# Tuning a minibinder against RpfG

The target is the bacterial cyclic di-GMP phosphodiesterase response regulator RpfG.

Target sequence: MIRRKYVPLRIVQPGMMIDQAIIDRAGRVLIARRTRLEDFHIDALKKMGVTGIYTCEGTEDVKPADADKPQELPEPLQKKYEQVKVKDPAKVQISESVRSRVAQGVQYLYQDTQSPDFTNASRSITDDLLRAIEDNDAVAVDIGALKISDEYTFKHSVDVATMSMIVARKYGLDDKQVYEIGIAGLLHDIGKSKVPNEILNKAARLTDEEFAIMKQHSVYGYRILQSKEDLSMEIKLGVLQHHEKMNGKGYPMGITGDKIDLFARLISVSDIYDALVTERPYKKPFSPRDAVEMIMSMTEELDITVMRCFLESVILYPVGTDVALSNGETARIVENVPNAVLRPKVLGLTTGKVYDLANDVKCANVIIL

Starting binder: DLLEELKELKSFFEQNERAILRLLRKFDRLDDDVPVMANDSIPFYNAGDARRFLRRELKRVRRVLRRLRRRIRRAEQ

Modelled complex:
């Protein structure tokens, strides 16, 4: 039986097993989940300013193959479910080997930005990612599944590229542009290679001075890519401008609206989403639902068309999963509606009633918890 | 069709209003200094900043909705 326990750092001892990955601001995994701590790990955590960690005690229960499957339904209800369900669009499925190879490529590029192979390596790992998406004819991202994946170094870059390519396709970009934004997504934080580790490894709020240095990563990334003649200007601007905001309050230049390159506008939404849901030593993650709602709130900061494309490209509630309703009933997802990602059609498992949350005014007060 | 586009846009901003209101209720339970942590891209660091951001956005979304409702009424006449 596994018991997860929060332990203040001052009482952490060697031999304790950490039950969280410790990830720096660049996306590097400094301590992997389920590492048995030694003195040097504890010293590193202290130096970062970590105040406490989650540990696990006891043996980890082996997860049965069926543990995540929805409960079996009585036959009449199962028949109704099969009758009313509408299959989700094809979702991104990227193998462990592809994810590992792409992430290792990002790490190689991060560690050696002056490599004579930089452009070829960046194209090669993007080709791998694109083929994985095309092999499944993927048009959507299950954003809950991305969150529950184990953290690995540069997972952020892989996820941002993946989401950006799907959103770009929804936006109507052609295959060449989708490939190019994949490169931009994988490389968008490459400039963090020039930010001091003292800032990248800090587990607390950055001071205004430290944040001013952190903001330079967009310029540093642009400078790294300037010498890469085989990379398009759209890739370079995507990296430079991915922190610009439509209202002009972003960085590095404070440009507004259509002056922000489309690649940067597309990457920005996926970057914000991943930043919200990823556990870091300096913040608790948002749930996928809360992150989607936060993105929906950013009507002055984000391109509205890009926001709509993002919301239409993500699956928050996969068909066949069970949810709790605010009326007290457990329900099964039966159909996702593209323009209402938070309000899918569901089948009540007690009543057998179909709730069309998006369109039926009688359901207006029913929410998924 | 202009009327249909206006109705779709109204529906979209109504969803944004509901999202802002739900987040505000969640953050209203927190003391101002509780970290909600911004990264490089999010303009706030604590619950107080988040509430101020969300209230500003709510005002803007409500202005947009009032304008859309007027335009829809005119288009239906």
């Amino acid at each position: 039986m596994i018991r997860r326990k929060y332990v203040p750092l001052r009482i952490v001892q060697p031999g304790m097993m950490i039950d969280q990955a410790i990830i720096d601001r660049a996306g590097r995994v400094l301590i992997a989940r389920r590492t048995r701590l030694e003195d040097f790990h504890i010293d590193a955590l202290k130096k970062m300013g970590v105040t406490g960690i989650y540990t696990c005690e006891g043996t980890e229960d082996v997860k049965p193959a069926d543990a995540d499957k929805p409960q079996e339904l009585p036959e009449p209800l199962q028949k109704k479910y099969e009758q009313v369900k509408v299959k989700d669009p094809a979702k991104v499925q990227i193998s462990e080997s592809v994810r590992s190879r792409v992430a290792q490529g990002v790490q190689y590029l991060y560690q050696d930005t002056q490599s004579p192979d930089f452009t070829n390596a960046s194209r090669s790992i993007t080709d791998d990612l694109l083929r994985a998406i095309e092999d499944n004819d993927a048009v959507a991202v299950d954003i809950g599944a991305l969150k529950i994946s184990d953290e690995y170094t540069f997972k952020h870059s892989v996820d941002v590229a993946t989401m950006s390519m799907i959103v770009a396709r929804k936006y109507g970009l052609d295959d060449k542009q989708v490939y190019e934004i994949g490169i931009a997504g994988l490389l968008h934080d490459i400039g963090k290679s020039k930010v001091p580790n003292e800032i990248l490894n800090k587990a607390a709020r950055l001071t205004d001075e430290e944040f001013a240095i952190m903001k330079q990563h967009s310029v540093y990334g642009y400078r790294i890519l300037q010498s890469k003649e085989d990379l398009s200007m759209e890739i370079k601007l995507g990296v430079l401008q991915h922190h610009e905001k439509m209202n002009g309050k972003g960085y590095p230049m404070g440009i507004t609206g259509d002056k922000i390159d489309l690649f940067a506008r597309l990457i920005s939404v996926s970057d914000i989403y991943d930043a919200l849901v990823t556990e870091r030593p300096y913040k608790k993650p948002f749930s996928p639902r809360d992150a989607v709602e936060m993105i929906m709130s950013m009507t002055e900061e984000l391109d509205i068309t890009v926001m709509r494309c993002f919301l239409e490209s993500v699956i928050l509630y996969p068909v066949g999963t069970d949810v709790a309703l605010s009326n007290g009933e457990t329900a099964r997802i039966v159909e996702n509606v593209p323009n209402a990602v938070l309000r899918p059609k569901v089948l009540g498992l007690t009543t057998g009633k179909v709730y069309d949350l998006a369109n039926d005014v009688k359901c207006a007060n029913v929410i998924i918890l | 069709d202009l009327l249909e586009e206006l109705k779709e846009l109204k529906s979209f901003f109504e969803q944004n209003e509901r999202a802002i209101l739900r987040l505000l209720r969640k953050f209203d339970r927190l003391d101002d200094d509780v970290p909600v942590m911004a990264n490089d891209s999010i303009p706030f660091y604590n619950a107080g900043d988040a509430r101020r951001f969300l209230r500003r956005e709510l005002k803007r979304v409500r202005r947009v909705l009032r304008r859309l409702r007027r335009r829809i009424r005119r288009a239906e006449q």

All structures and outcomes here are computed predictions, not laboratory measurements.

## 1. I42Q, F53L, R56E, E57V

The first candidate combines I42Q in the binder's loop with F53L, R56E and E57V in helix 2, for a large predicted loss against the starting design. Ile42 nestles against target Ile272, Leu276 and Met298, whereas polar glutamine leaves that hydrophobic patch for Phe211. Leu53 loses the phenylalanine's contact with target Met298, and Val57 cannot replace the glutamate's hydrogen bonds to target Thr299. Position 56 has no stable partner either way. Any of the lost contacts could matter, and the starting design remains the current lead.

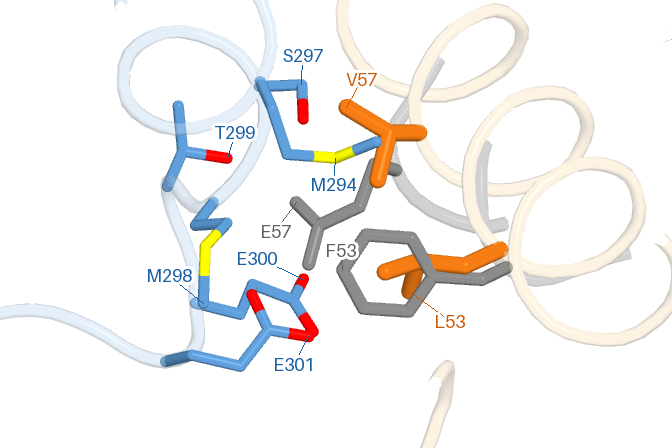
E57V and F53L near target Met298, Thr299 and Glu301, with old side chains gray, new ones orange and target residues blue. The close-ups each come from a single predicted structure, whose polar contacts are dashed; some don't hold up in repeat predictions, and the text doesn't count them.

## 2. F12E, A19N, R22S, F53D

F12E, A19N and R22S in helix 1, together with F53D, are predicted to weaken binding greatly. This candidate cannot be placed reliably on the target, so only the old contacts offer clues. Phe12 lies against target Ile304, Met307, Arg308 and Leu311, and Phe53 against target Met298 and Glu301. Small acids probably suit these partly greasy surfaces poorly. Serine also cannot reproduce Arg22's salt bridge to target Glu293.

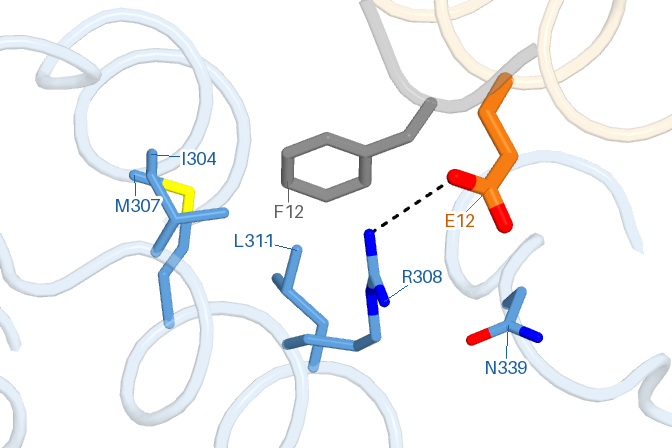
F12E beside target Ile304, Met307, Arg308 and Leu311.

## 3. R22V, M37Y, D40P

Pairing R22V with the loop mutations M37Y and D40P gives a predicted loss. Val22 still touches target Glu293 but has no charge to pair with it. Pro40 gives up the salt bridge to target Lys192 and rests on Phe211 and Tyr251 instead. Tyr37 adds contact with target Ala275, but the new packing apparently does not repay the missing charge pairs.

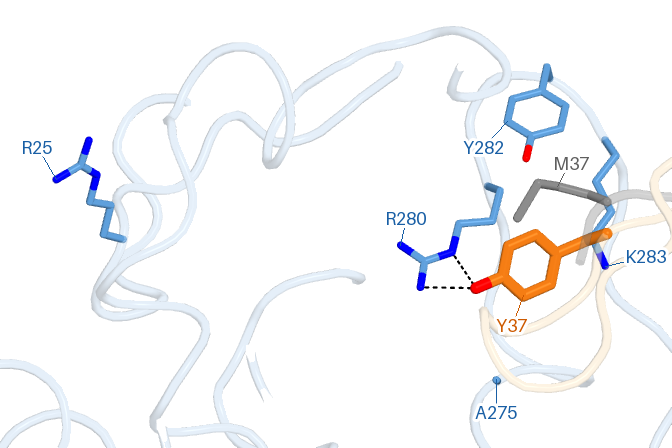
M37Y near target Ala275, Tyr282 and Lys283.

## 4. F12S, N16H, I20V

F12S, N16H and I20V, all in helix 1, bring a large predicted loss. His16 keeps the contacts with target Met296 and Thr299 and adds a hydrogen bond, while Val20 still meets target Ser297. Small, polar Ser12, however, lets go of the whole patch that phenylalanine covers. That makes F12S the likeliest cause, although it is not tested alone.

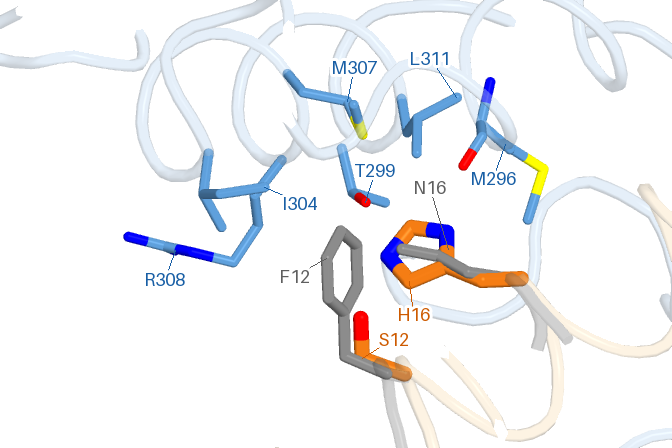
N16H and F12S with target Met296, Thr299, Ile304 and Leu311.

## 5. F13Y, A38D, D40E, S41V

This candidate carries F13Y in helix 1 and A38D, D40E and S41V in the loop, and it is predicted to strengthen binding. Where Ala38 has no lasting contact, aspartate forms a salt bridge to target Arg25 and a hydrogen bond to target Tyr282. Glu40 keeps the bridge to target Lys192 and gains backbone hydrogen bonds to His243 and Tyr251, despite approaching the target's like-charged Asp189.

Val41 trades serine's hydrogen bonds to target His243 and Asp271 for packing against His243 and Ala275, while still touching Ile272. Tyr13 rests on target Thr299, as phenylalanine does. A better-fitting loop is a plausible explanation, and all four mutations pass into the current lead.

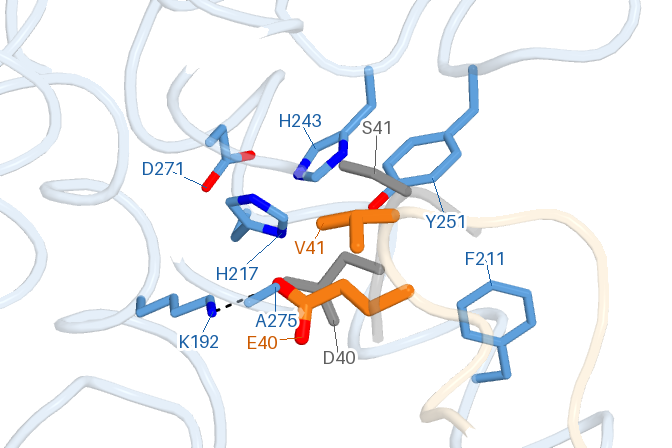
D40E and S41V among target Lys192, His243, Tyr251 and Ala275.

## 6. E8A, F27Q, D49I

With E8A and F27Q in helix 1 and D49I in helix 2, predicted binding falls sharply. Position 8 only grazes target Arg308, and position 49 has no steady partner before or after. Gln27, though, loses the aromatic ring's packing against target Phe286 and Met294, and the binder shifts. This suggests that Phe27 helps seat its helix.

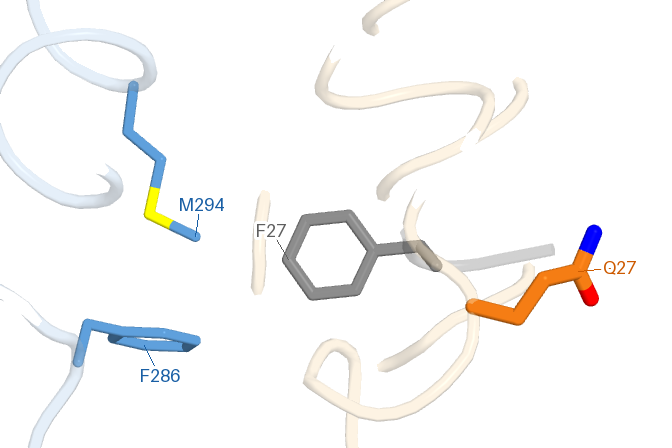
F27Q next to target Phe286 and Met294.

## 7. Y13F, I20T, D38E

Y13F, I20T and D38E leave predicted binding essentially unchanged. Phe13 still lies on target Thr299, and Thr20 replaces packing on target Ser297 with a hydrogen bond. Glu38 keeps the salt bridge to target Arg25 but drops the bond to Tyr282. These positions seem to tolerate mutations that preserve a main partner, though opposing effects could cancel. The current lead stays.

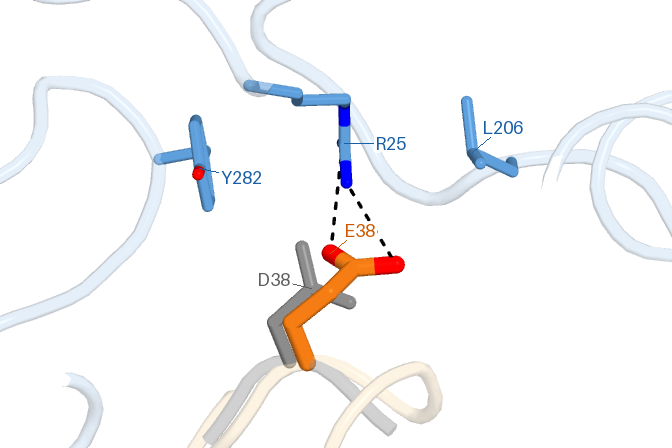
D38E with target Arg25, Leu206 and Tyr282.

## 8. Y13F, R22K, F53I

Y13F returns alongside R22K and F53I, and the result is a large predicted loss. Phe13 moves to target Ile304. Lys22 keeps the salt bridge to target Glu293 but not the one to Asp290, which arginine's broader charged group also reaches. Ile53 loses target Met298 and only brushes Glu301. Since Y13F appears in the neutral seventh candidate, suspicion falls mainly on the other two mutations.

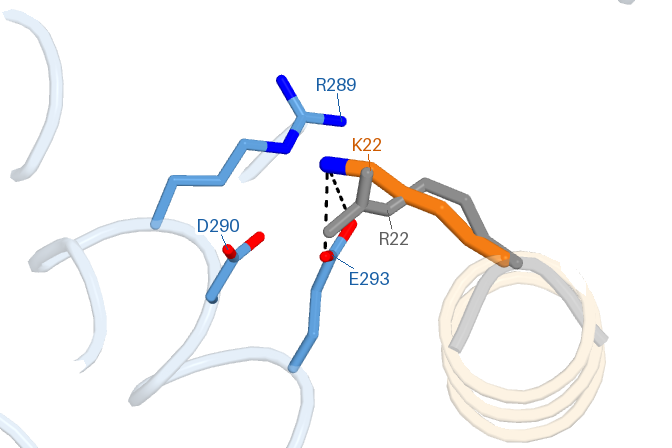
R22K near target Arg289, Asp290 and Glu293.

## 9. Q15F, F27L, R56N

Together, Q15F and F27L in helix 1 and R56N in helix 2 are predicted to weaken binding. Phe15 exchanges a hydrogen bond to the backbone of target Asn339 for packing on Met296. Leu27, like glutamine earlier, fails to hold target Phe286 and Met294, so hydrophobicity without the ring's reach may be insufficient. Neither residue at position 56 engages the target consistently.

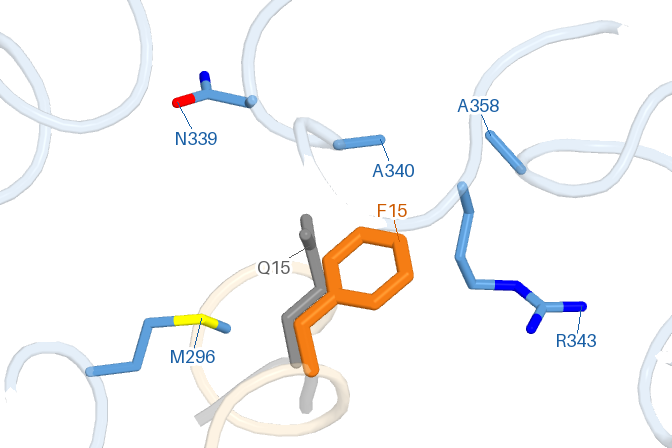
Q15F beside target Met296, Asn339 and Arg343.

## 10. D49E, E57S, R60H

Three helix 2 mutations, D49E, E57S and R60H, yield a predicted gain. Glu49, one carbon longer than aspartate, reaches target Arg205 to form a salt bridge. Ser57 gives up hydrogen bonds to target Thr299 but bonds to the backbone of Ser297, and it removes a negative charge beside target Glu300 and Glu301. His60 stays against target Glu300 while losing its bond to Thr299. Added attraction and reduced repulsion plausibly outweigh the lost bonds. All three mutations join the current lead.

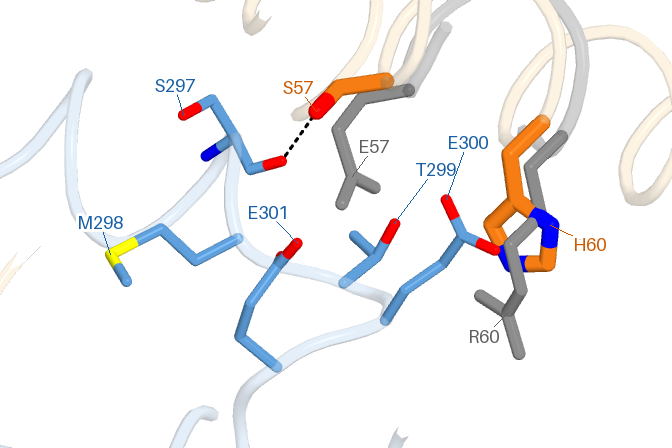
E57S and R60H along target Ser297, Thr299, Glu300 and Glu301.

## 11. A19N, D38E, E40D, Y45I

A19N in helix 1, with D38E, E40D and Y45I in the loop, is predicted to weaken binding substantially. The shorter Asp40 still pairs with target Lys192 but loses Met214, His217 and His243. Ile45 loses tyrosine's hydrogen bond to the backbone of target Arg205 and its contact with Ala204, while Asn19 no longer touches target Met296. Glu38 gains a bridge to target Arg280, which apparently cannot offset the looser fit elsewhere.

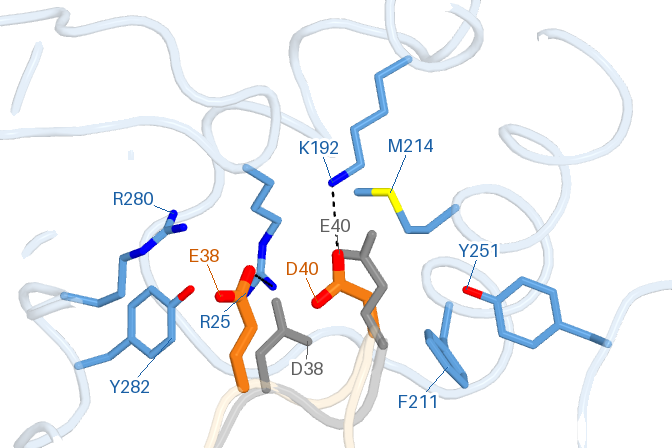
E40D and D38E among target Arg25, Lys192, Met214 and Arg280.

## 12. Q15H, K26W, M37I, F53W

For Q15H, K26W, M37I and F53W, the outcome is a predicted loss. Trp53 spreads onto target Met294 and Ser297 and hydrogen-bonds to Glu301, and Ile37 adds target Lys283. In helix 1, however, His15 loses the bond to target Asn339, and Trp26 forfeits lysine's salt bridge to target Asp290. Binder Leu54 also loses target Met294. These costs may mask a benefit, so tryptophan's own effect at position 53 is unresolved.

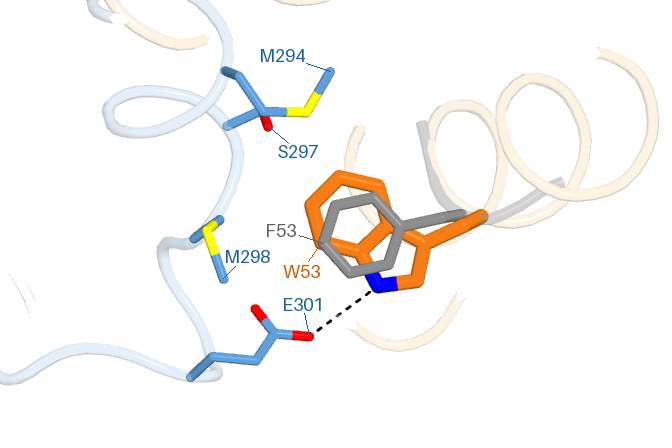
F53W with target Met294, Ser297, Met298 and Glu301.

## 13. V36Q, E49D, L54R, R56Y

The loop mutation V36Q, plus E49D, L54R and R56Y in helix 2, produces a large predicted loss. No dependable binding arrangement emerges, so the new contacts are unknown. In the current lead, Val36 is peripheral, Leu54 touches target Met294, and Glu49 and Arg56 form salt bridges to target Arg205 and Glu301, respectively. The mutations may break both bridges while pushing a charge against a hydrophobic surface.

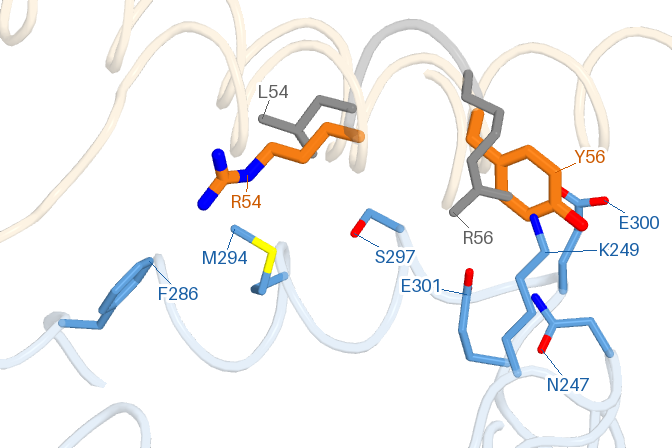
L54R and R56Y, laid onto the current lead's pose, near target Lys249, Met294 and Glu301.

## 14. L23K, K26R, R56Q

L23K and K26R in helix 1, with R56Q, are predicted to weaken binding severely. Lys23 gains a salt bridge to target Asp290 but loses leucine's packing on Met294. Arg26 preserves its own bridge to target Asp290, whereas Gln56 loses the one to target Glu301. Binder Asp38 also parts from target Arg25. The new charge pair seems a poor exchange for these contacts.

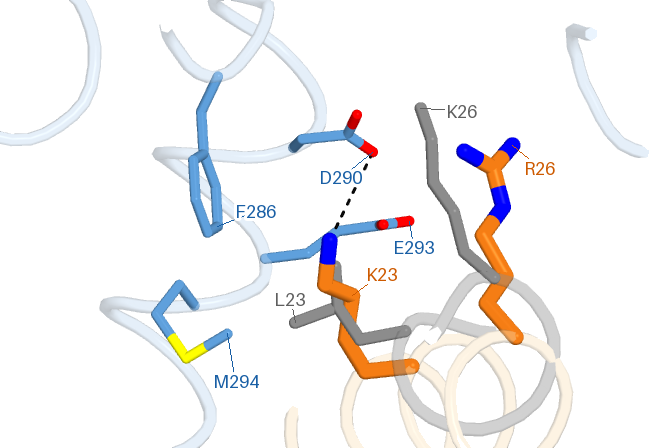
L23K and K26R beside target Asp290, Glu293 and Met294.

## The final design and what RpfG wants

Candidate 10 is the best overall, a predicted gain over the start that carries F13Y, A38D, D40E, S41V, D49E, E57S and R60H.

Final sequence: DLLEELKELKSFYEQNERAILRLLRKFDRLDDDVPVMDNEVIPFYNAGEARRFLRRSLKHVRRVLRRLRRRIRRAEQ

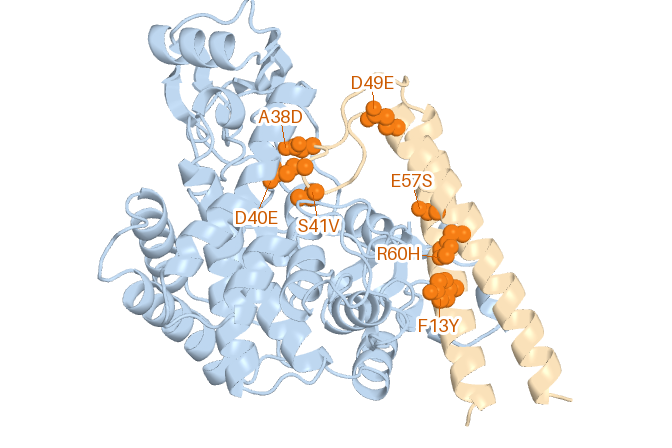
The final complex, with the target pale blue, the binder pale orange and side chains that differ from the start as orange spheres.

Because every candidate changes several residues, preferences at single positions are inferences. The predictions favor hydrophobic anchors throughout the binder: Phe12 on the target patch around Ile304, Leu23 and Phe27 on target Met294, and Ile42 and Phe53 on target Met298.

Around these anchors, they favor complementary charges with enough reach. Binder Arg22 and Lys26 face the acidic surface of target Asp290 and Glu293, while binder Asp38, Glu40 and Glu49 meet target Arg25, Lys192 and Arg205. Hydrogen bonds from Gln15 and Tyr45, a compact Val41 and a neutral, polar Ser57 complete the modelled fit.

The predictions argue against shrinking the aromatic anchors, making hydrophobic anchors polar or charged, and sacrificing established salt bridges for extra packing.